# Fitting an antibody to plant small nuclear ribonucleoprotein G

How can an antibody grip β-strands where hydrophobic side chains lie among charges of both signs? This site on small nuclear ribonucleoprotein G, from green plants, requires covering nonpolar surface without stranding polar groups.

Target: MSRSGQPPDLKKYMDKQLQIKLNANRLVTGTLRGFDQFMNLVIDNTVEVNGNDKNEIGMVVIRGNSVVTIEALEPVARPQQ

Starting antibody Fv: VH: QVQLVQSGAEVKKPGASVKVSCKASGYTFTSYLMNWVRQAPRQGLEWMGMIYPKDGKTRYAQKFKDRVTMTRDTSTSTVYMELSSLRSEDTAVYYCARAGDGLAYIAMAYWGQGTLVTVSS VL: DIVMTQTPLSLSVTPGQPASISCRSSESLSGDIEPIKLYWYLHKPGQPPQLLIYLVSNRASGVPDRFSGSGSGTDFTLKISRVEAEDVGVYYCMQIFRSPRTFGGGTKVEIK

In silico complex, binder last:
């Protein structure tokens, strides 16, 4: 994900399973547990996917500048107002 | 105002079990990991394990895995730590500690007041 | 288990003077793509432990800016630029890089 000067609102993704594309075409899935204003992420139950290989890597902190895209793998709540 | 209130001090004989409670308030109980840490007299801090209250999944330090059971009751917002086959070196203050917010989620940001467990013959 | 070794075991500091605490891990805590999972806690007399620093250098909520953390690899440092009376207690580093989470042995800070 190219940054446009404002990060996406991650509050709606809290406790949701995400698919996260990282630099160098690395792909992880896991549950969002925390974040900050720079899109640094705490992900739990993290699986890194390399082709057909899946590596369970537990709870990790992902640097925001490594994140290309974030996609929810389950429904997210619609914001109020 | 996150609060973690633990059960009172206990005196146990070797070979017995103890079950310490930690009642949480001031936040969404099911959204944060709860850790258990102990400190024996004149010793440092020792991590015992953790529980995720939403589904009850646990991770225990290998040292304790055969003797510790962590559970929770979501209706009362309470976590429990039970340690069995007690021995004198289990004499310690036991703390529950909640995960932090944001990037501090992995850390232990909020702590209960501690519960002294004394194991003596 | 990763062993965390702290030095010194105790410090006696004149109020207003700096203090420095070292923490060394038995293996590198550096990961490929994530920040180093190294933490500092303060255990004041009569209180439960409190989080001071997360991820090497980030101050926890409410922690004064006189506290700073640094380090990489196996070597980490907590600095207090001006020690105050409320800073007395035992300081612990902790790693979460590998299970189980392990603490250092502690460094007692006292005011002379």
């Amino acid at each position: 994900m190219s940054r446009s000067g404002q990060p996406p609102d991650l509050k709606k993704y809290m406790d949701k399973q995400l698919q996260i594309k990282l630099n160098a075409n690395r792909l992880v899935t896991g549950t969002l547990r925390g974040f900050d204003q720079f899109m640094n992420l705490v992900i739990d139950n993290t699986v890194e996917v390399n082709g057909n290989d899946k590596n369970e890597i537990g709870m990790v902190v992902i640097r925001g500048n490594s994140v290309v895209t974030i996609e929810a793998l389950e429904p997210v709540a619609r914001p109020q107002q | 105002q996150v609060q973690l209130v633990q059960s009172g001090a206990e005196v146990k004989k070797p070979g017995a079990s103890v079950k310490v409670s930690c009642k949480a308030s001031g936040y969404t109980f099911t959204s944060y990991l709860m850790n258990w840490v102990r400190q024996a007299p004149r010793q440092g801090l020792e991590w015992m394990g953790m529980i995720y209250p939403k589904d009850g999944k646990t991770r225990y330090a290998q040292k304790f895995k055969d003797r510790v059971t962590m559970t929770r009751d979501t209706s009362t917002s309470t976590v429990y730590m039970e340690l069995s086959s007690l021995r004198s070196e289990d004499t310690a203050v036991y703390y529950c500690a909640r995960a932090g917010d944001g990037l501090a989620y992995i850390a232990m940001a909020y702590w209960g007041q501690g519960t002294l467990v004394t194991v003596s013959s | 288990d990763i062993v965390m070794t702290q030095t010194p075991l105790s410090l006696s500091v004149t109020p207003g003077q700096p203090a420095s605490i070292s923490c060394r891990s038995s293996e590198s805590l550096s990961g490929d793509i994530e920040p180093i999972k190294l933490y500092w806690y303060l255990h004041k007399p009569g209180q439960p432990p409190q989080l001071l620093i997360y991820l090497v250098s980030n101050r926890a909520s409410g922690v004064p800016d006189r506290f700073s953390g640094s380090g990489s690899g196996t070597d980490f440092t907590l600095k207090i630029s001006r020690v105050e009376a409320e800073d007395v207690g035992v300081y612990y580093c902790m790693q979460i890089f590998r299970s189980p989470r392990t603490f250092g042995g502690g460094t007692k800070v006292e005011i002379k």

H: and L: mark the binder's heavy and light chains, each numbered sequentially; unprefixed residues belong to the target. Each mutant is compared with the parent, the best design so far. All structures and effects here come from computation, not measurement.

## 1. H:Ile106Met and L:Leu55Gln

H:Ile106 in CDR-H3 rests on Met59, and L:Leu55 in CDR-L2 on Val61. Does binding drop after these edits?

Prediction: Yes, it drops. The mutant cannot be placed reliably. Disturbed hydrophobic packing is plausible, but neither edit can be singled out.

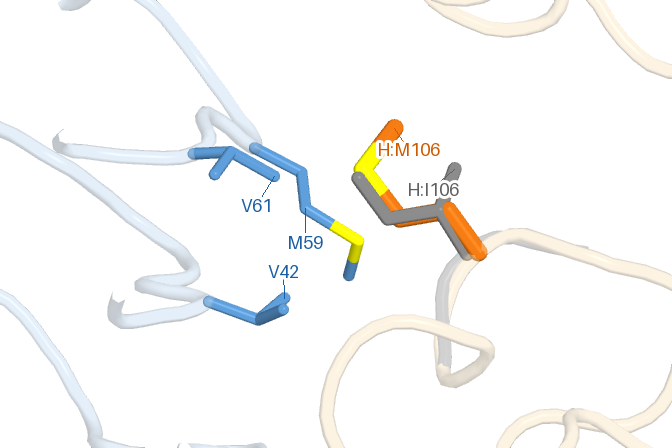
H:Ile106Met near Val42, Met59 and Val61, with the old side chain gray, the new one orange and target residues blue. Each close-up shows one of several predicted models, with close polar atoms joined by dashes; the description keeps to bonds found in a majority of the models.

## 2. H:Gly102Gln

H:Gly102 in CDR-H3 grazes Gly34, Phe35 and Val42. How does glutamine affect binding strength?

Prediction: It decreases. No dependable pose emerges; there may be little room for a side chain.

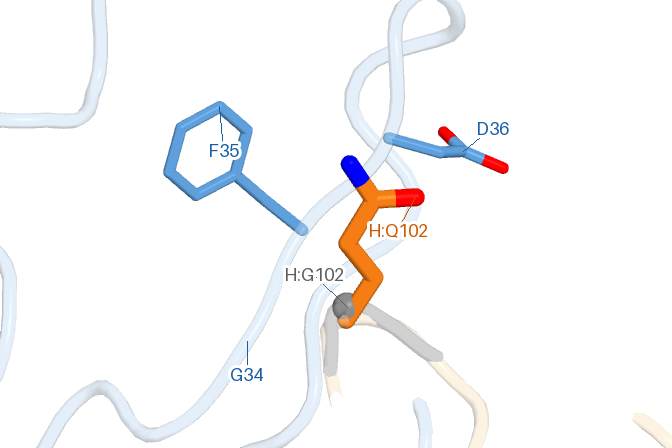
H:Gly102Gln beside Gly34, Phe35 and Asp36.

## 3. H:Leu103Asn

H:Leu103 in CDR-H3 lies against Asp36, Asn40 and Leu41. Does asparagine strengthen the hold?

Prediction: No, binding weakens. The new contacts are uncertain, but a polar amide probably replaces leucine's packing poorly, even among polar neighbours.

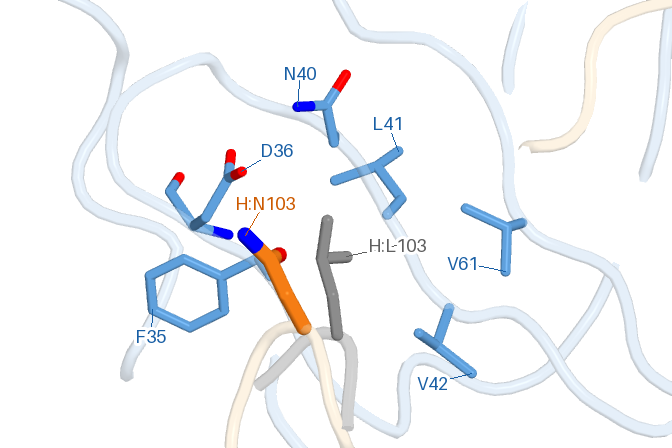
H:Leu103Asn laid onto the parent's pose, near Asp36, Asn40 and Leu41.

## 4. H:Gly102Leu

Is leucine an upgrade on the glycine that skims Gly34, Phe35 and Val42?

Prediction: No, a downgrade, with no clear pose. Polar and nonpolar replacements both lose, suggesting that glycine's small size or backbone freedom matters.

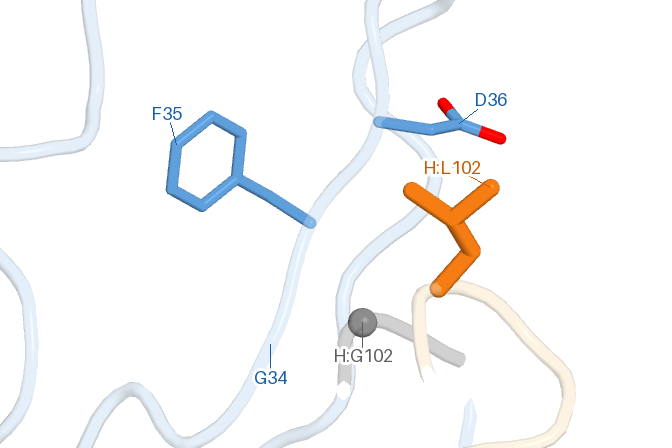
H:Gly102Leu beside Gly34, Phe35 and Asp36.

## 5. H:Arg59Leu

H:Arg59 in CDR-H2 forms a salt bridge with Asp44. Is leucine favourable or unfavourable for binding?

Prediction: Unfavourable. The geometry is unresolved, but losing the charge pair is a likely cost.

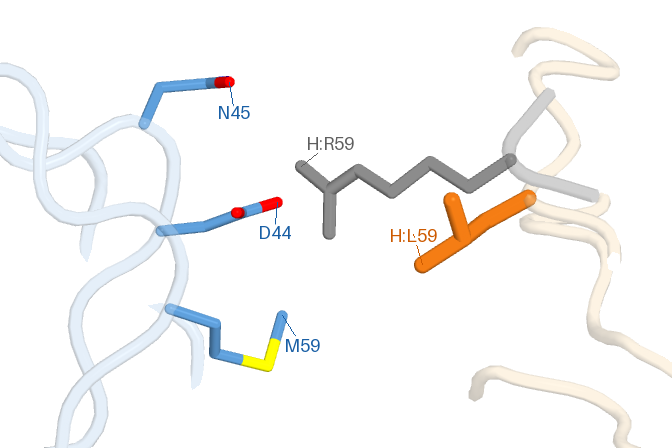
H:Arg59Leu near Asp44, Asn45 and Met59.

## 6. H:Arg59Phe and L:Asp32His

H:Arg59 pairs with Asp44, and L:Asp32 in CDR-L1 with Arg26. Does binding fall when both are replaced?

Prediction: Yes, it falls, so the starting design remains the parent. No pose is trustworthy; removing either salt bridge could be responsible.

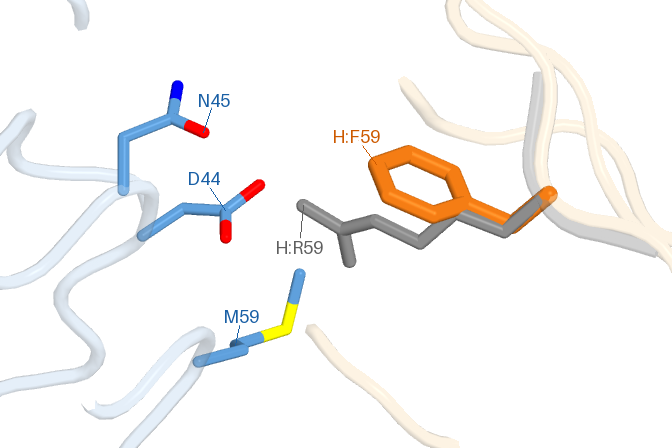
H:Arg59Phe laid onto the parent's pose, near Asp44, Asn45 and Met59.

## 7. L:Glu34Asp and L:Pro35Ile

In CDR-L1, L:Glu34 touches Val60 and Val61 and hydrogen-bonds to Val61's backbone, while L:Pro35 meets Val61 and Arg63. What happens to binding strength?

Prediction: It increases, and both edits are kept. L:Asp34 retains the hydrogen bond and Val60 contact. L:Ile35 keeps proline's partners and adds Asn40 and a backbone hydrogen bond with Val61. Nearby, L:Ile33 gains Leu22 and L:Lys37 gains Val61. Isoleucine has the backbone NH that proline lacks, which may help it pair with the strand, though neither edit is isolated.

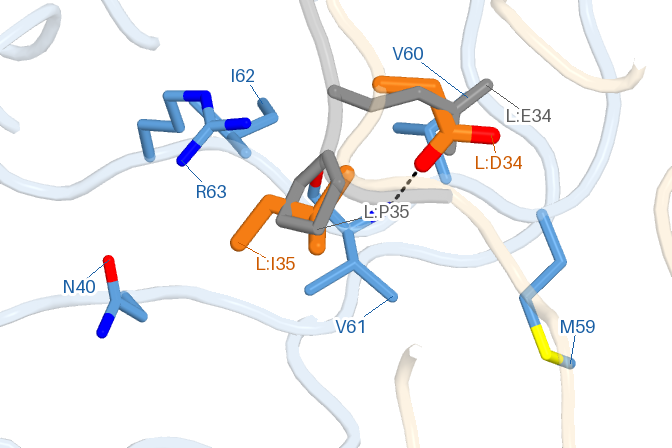
L:Glu34Asp and L:Pro35Ile with Asn40, Val60, Val61 and Arg63.

## 8. L:Asp34Val

L:Asp34 touches Val60 and hydrogen-bonds to Val61's backbone. Does valine tighten the grip?

Prediction: No, it loosens. Valine contacts Val60 and Val61 and makes a backbone hydrogen bond to Arg63, while L:Ile33 gains Arg26 and Arg63. These additions apparently fail to repay the loss of aspartate's polar interaction.

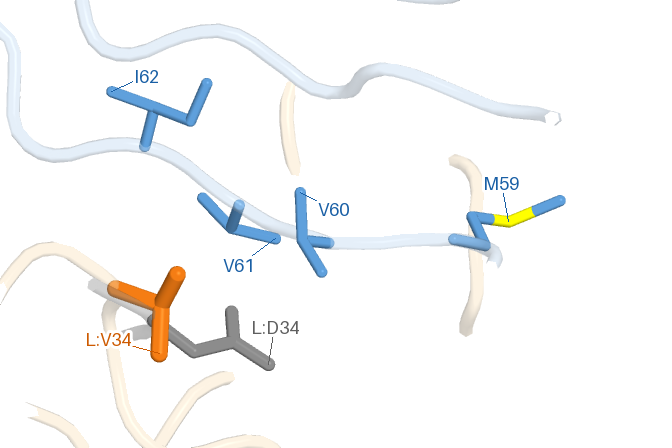
L:Asp34Val alongside Met59, Val60, Val61 and Ile62.

## 9. H:Arg59Tyr and H:Leu103Phe

H:Arg59 pairs with Asp44; H:Leu103 now sits against Phe35, Asp36 and Asn40. Are aromatic replacements an upgrade?

Prediction: No, a large downgrade, without a reliable pose. Lost charge, added bulk or both may explain it.

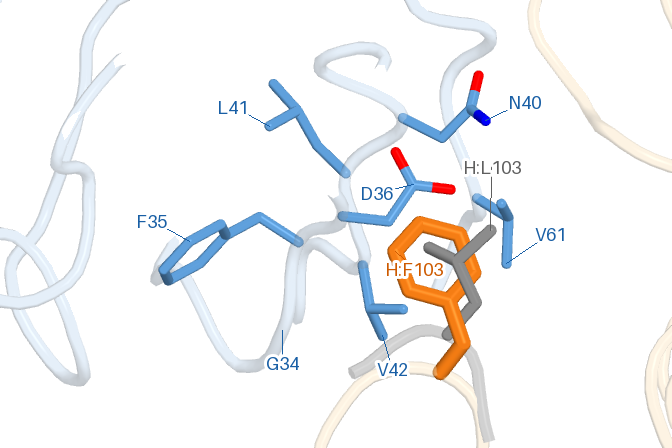
H:Leu103Phe near Phe35, Asp36 and Asn40.

## 10. H:Ile106Leu

H:Ile106 contacts Val42 and Met59. Is its isomer favourable or unfavourable?

Prediction: Favourable, and the edit joins the parent. Leucine keeps both partners, while H:Tyr105 loses Met59. The contacts do not explain the gain; leucine's branching may simply fit better.

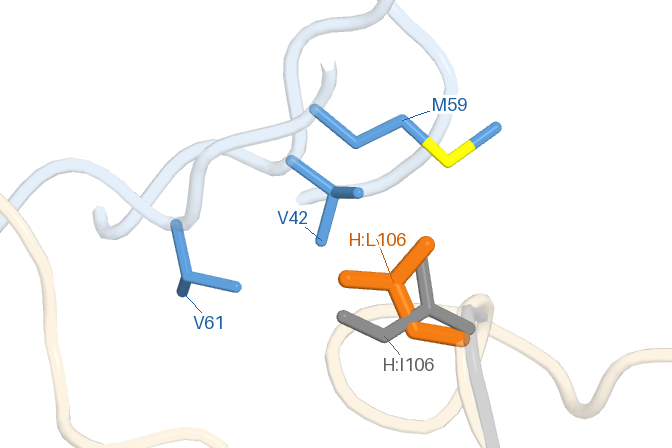
H:Ile106Leu with Val42, Met59 and Val61.

## 11. L:Asp34Val

In the new parent, L:Asp34 still meets Val60 and bonds to Val61's backbone. Does valine lower binding here?

Prediction: Yes, sharply. Valine touches Val60 without that hydrogen bond, and L:Lys37 loses Val61. L:Ile33 again gains Arg26 and Arg63, but the carboxylate seems worth more.

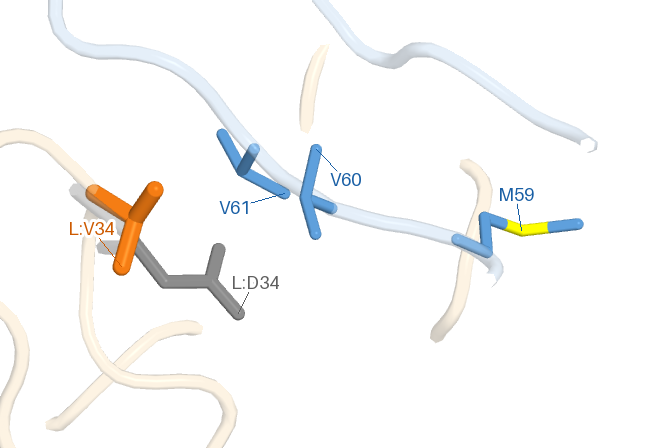
L:Asp34Val beside Met59, Val60 and Val61.

## 12. H:Leu103Phe and L:Ile35Asp

H:Leu103 touches Phe35, Asp36 and Asn40; L:Ile35 touches Asn40, Val61 and Arg63. How do these edits affect binding strength?

Prediction: It decreases. Phenylalanine trades Phe35 for Val61. Aspartate keeps the packing and backbone bond with Val61, loses Asn40 and forms a salt bridge with Arg63. Altered packing or the cost of desolvating a charge may outweigh that bridge.

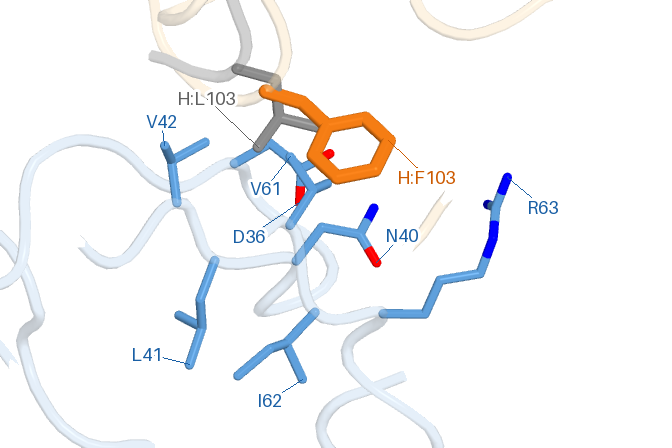
H:Leu103Phe near Asp36, Asn40 and Val61.

## 13. H:Tyr52Asp and L:Asp34Val

H:Tyr52 in CDR-H2 leans on and hydrogen-bonds to Arg33; L:Asp34 engages Val60 and Val61's backbone. Do these edits strengthen the hold?

Prediction: No, it becomes much weaker. H:Asp52 forms a salt bridge with Arg33, and L:Val34 contacts Val60, Val61 and Arg63. Elsewhere, H:Leu106 loses Val42, L:Ile33 loses Leu22 and L:Lys37 loses Val61. The valine edit is costly alone, so the effect of H:Tyr52Asp is unclear.

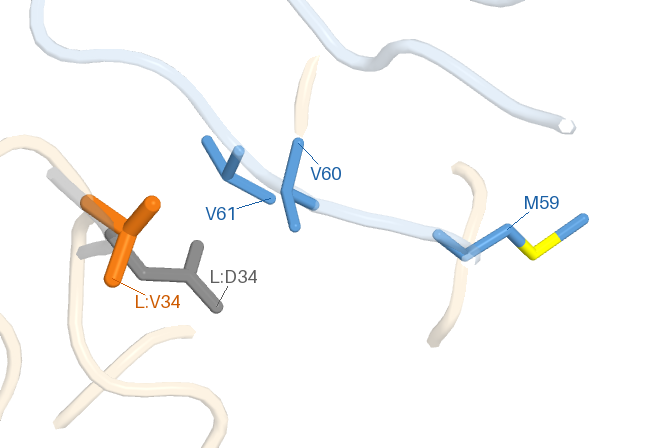
L:Asp34Val with Met59, Val60 and Val61.

## 14. H:Tyr52His and H:Leu103Tyr

H:Tyr52 holds Arg33, and H:Leu103 meets Phe35, Asp36 and Asn40. Is this mutant an upgrade?

Prediction: No, a steep downgrade. Histidine touches Arg33 without the hydrogen bond, and H:Tyr103 exchanges Phe35 for Val61. Either change could be to blame.

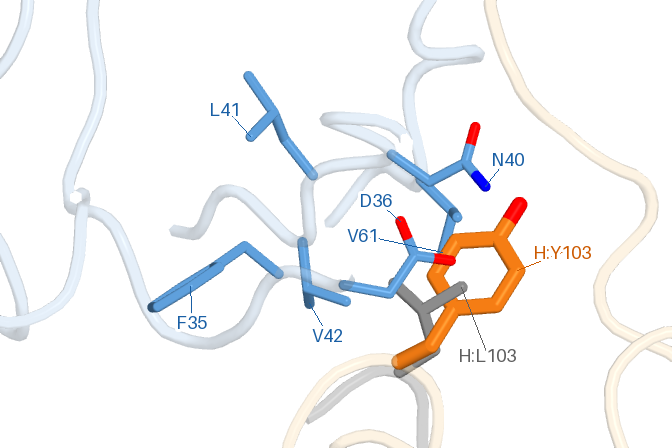
H:Leu103Tyr near Phe35, Asp36, Asn40 and Val61.

## 15. H:Tyr105Asn

H:Tyr105 in CDR-H3 lies against Arg33 and Val42. Is asparagine favourable or unfavourable?

Prediction: Strongly unfavourable. Its placement is uncertain, but a short amide probably cannot cover the surface that the ring spans.

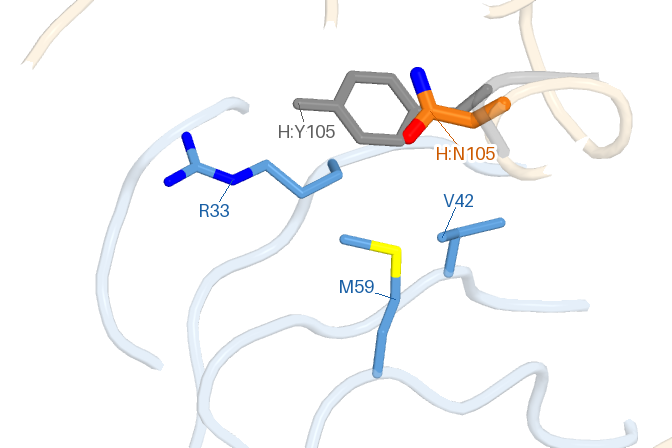
H:Tyr105Asn near Arg33, Val42 and Met59.

## 16. L:Ser99Tyr and L:Pro100Ser

Neither original CDR-L3 residue touches the target consistently. Does binding go down after these edits?

Prediction: No, it rises greatly, and both are kept. L:Tyr99 contacts Asn45, Glu56, Gly58 and Met59, hydrogen-bonding to Asn45 and Glu56. L:Arg98 gains bonds to the backbones of Glu56 and Met59, although L:Asp34 loses its bond to Val61. The ring and hydroxyl plausibly suit this mixed patch. L:Ser100 makes no lasting contact but may reshape the loop, so the credit belongs to the pair.

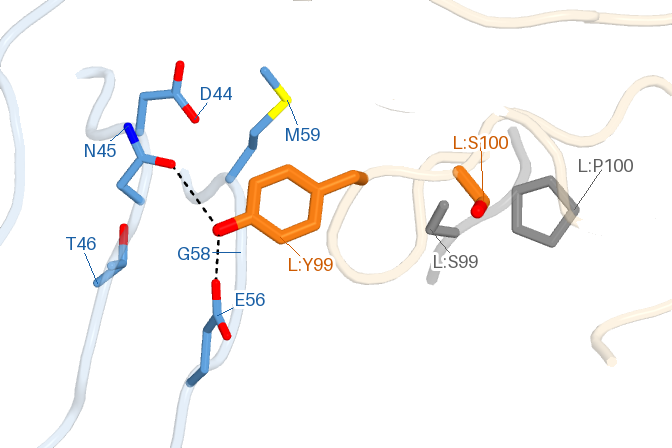
L:Ser99Tyr and L:Pro100Ser near Asn45, Glu56, Gly58 and Met59, with the old binder laid onto the new pose.

## 17. L:Ile35Val and L:Arg101Asn

L:Ile35 touches Val61 and Arg63 and pairs with Val61's backbone; L:Arg101 in CDR-L3 brushes Met59. What is the impact on binding strength?

Prediction: It decreases greatly. Valine preserves isoleucine's contacts, but asparagine has no stable partner. L:Lys37 and L:Tyr99 lose their packing against Met59, and L:Arg98 its backbone bond there, despite gains elsewhere. L:Arg101 may support the loop, though the edits are not separated.

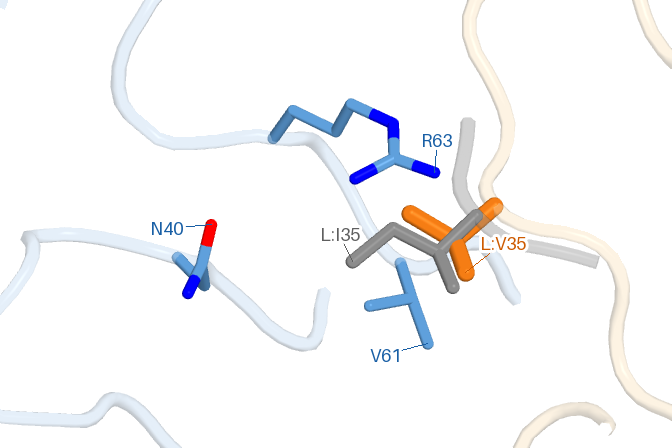
L:Ile35Val with Asn40, Val61 and Arg63.

## What this target wants

The best design is mutant 16: VH: QVQLVQSGAEVKKPGASVKVSCKASGYTFTSYLMNWVRQAPRQGLEWMGMIYPKDGKTRYAQKFKDRVTMTRDTSTSTVYMELSSLRSEDTAVYYCARAGDGLAYLAMAYWGQGTLVTVSS VL: DIVMTQTPLSLSVTPGQPASISCRSSESLSGDIDIIKLYWYLHKPGQPPQLLIYLVSNRASGVPDRFSGSGSGTDFTLKISRVEAEDVGVYYCMQIFRYSRTFGGGTKVEIK

It carries H:Ile106Leu, L:Glu34Asp, L:Pro35Ile, L:Ser99Tyr and L:Pro100Ser. Its interface is confidently modelled, and its predicted binding is far better than the starting design's.

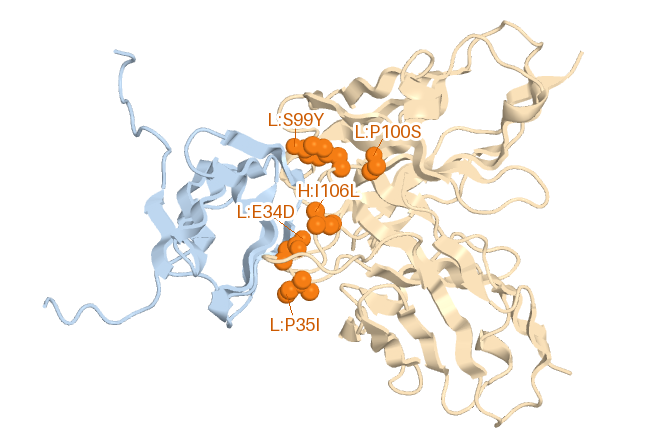
The final complex, with the target pale blue, the binder pale orange and side chains that differ from the start as orange spheres.

The predictions favour nonpolar packing from CDR-H3: H:Leu103 against Phe35, Asp36 and Asn40, H:Tyr105 against Arg33 and Val42, and H:Leu106 against Val42 and Met59, with H:Gly102 left small. In the light chain, they favour backbone pairing from L:Ile35 to Val61 and L:Arg98 to Met59, plus a hydrogen-bonding aromatic, L:Tyr99, at Asn45 and Glu56. Complementary charges complete the modelled interface: L:Asp32 with Arg26, and H:Arg59, now paired with Glu56.

They argue against enlarging H:Gly102, removing the charge of H:Arg59, replacing L:Asp34 with valine, or putting asparagine in place of H:Leu103 or H:Tyr105. Aromatic replacements for H:Leu103 and edits to H:Tyr52 or L:Arg101 also look risky, though they appear only in paired edits.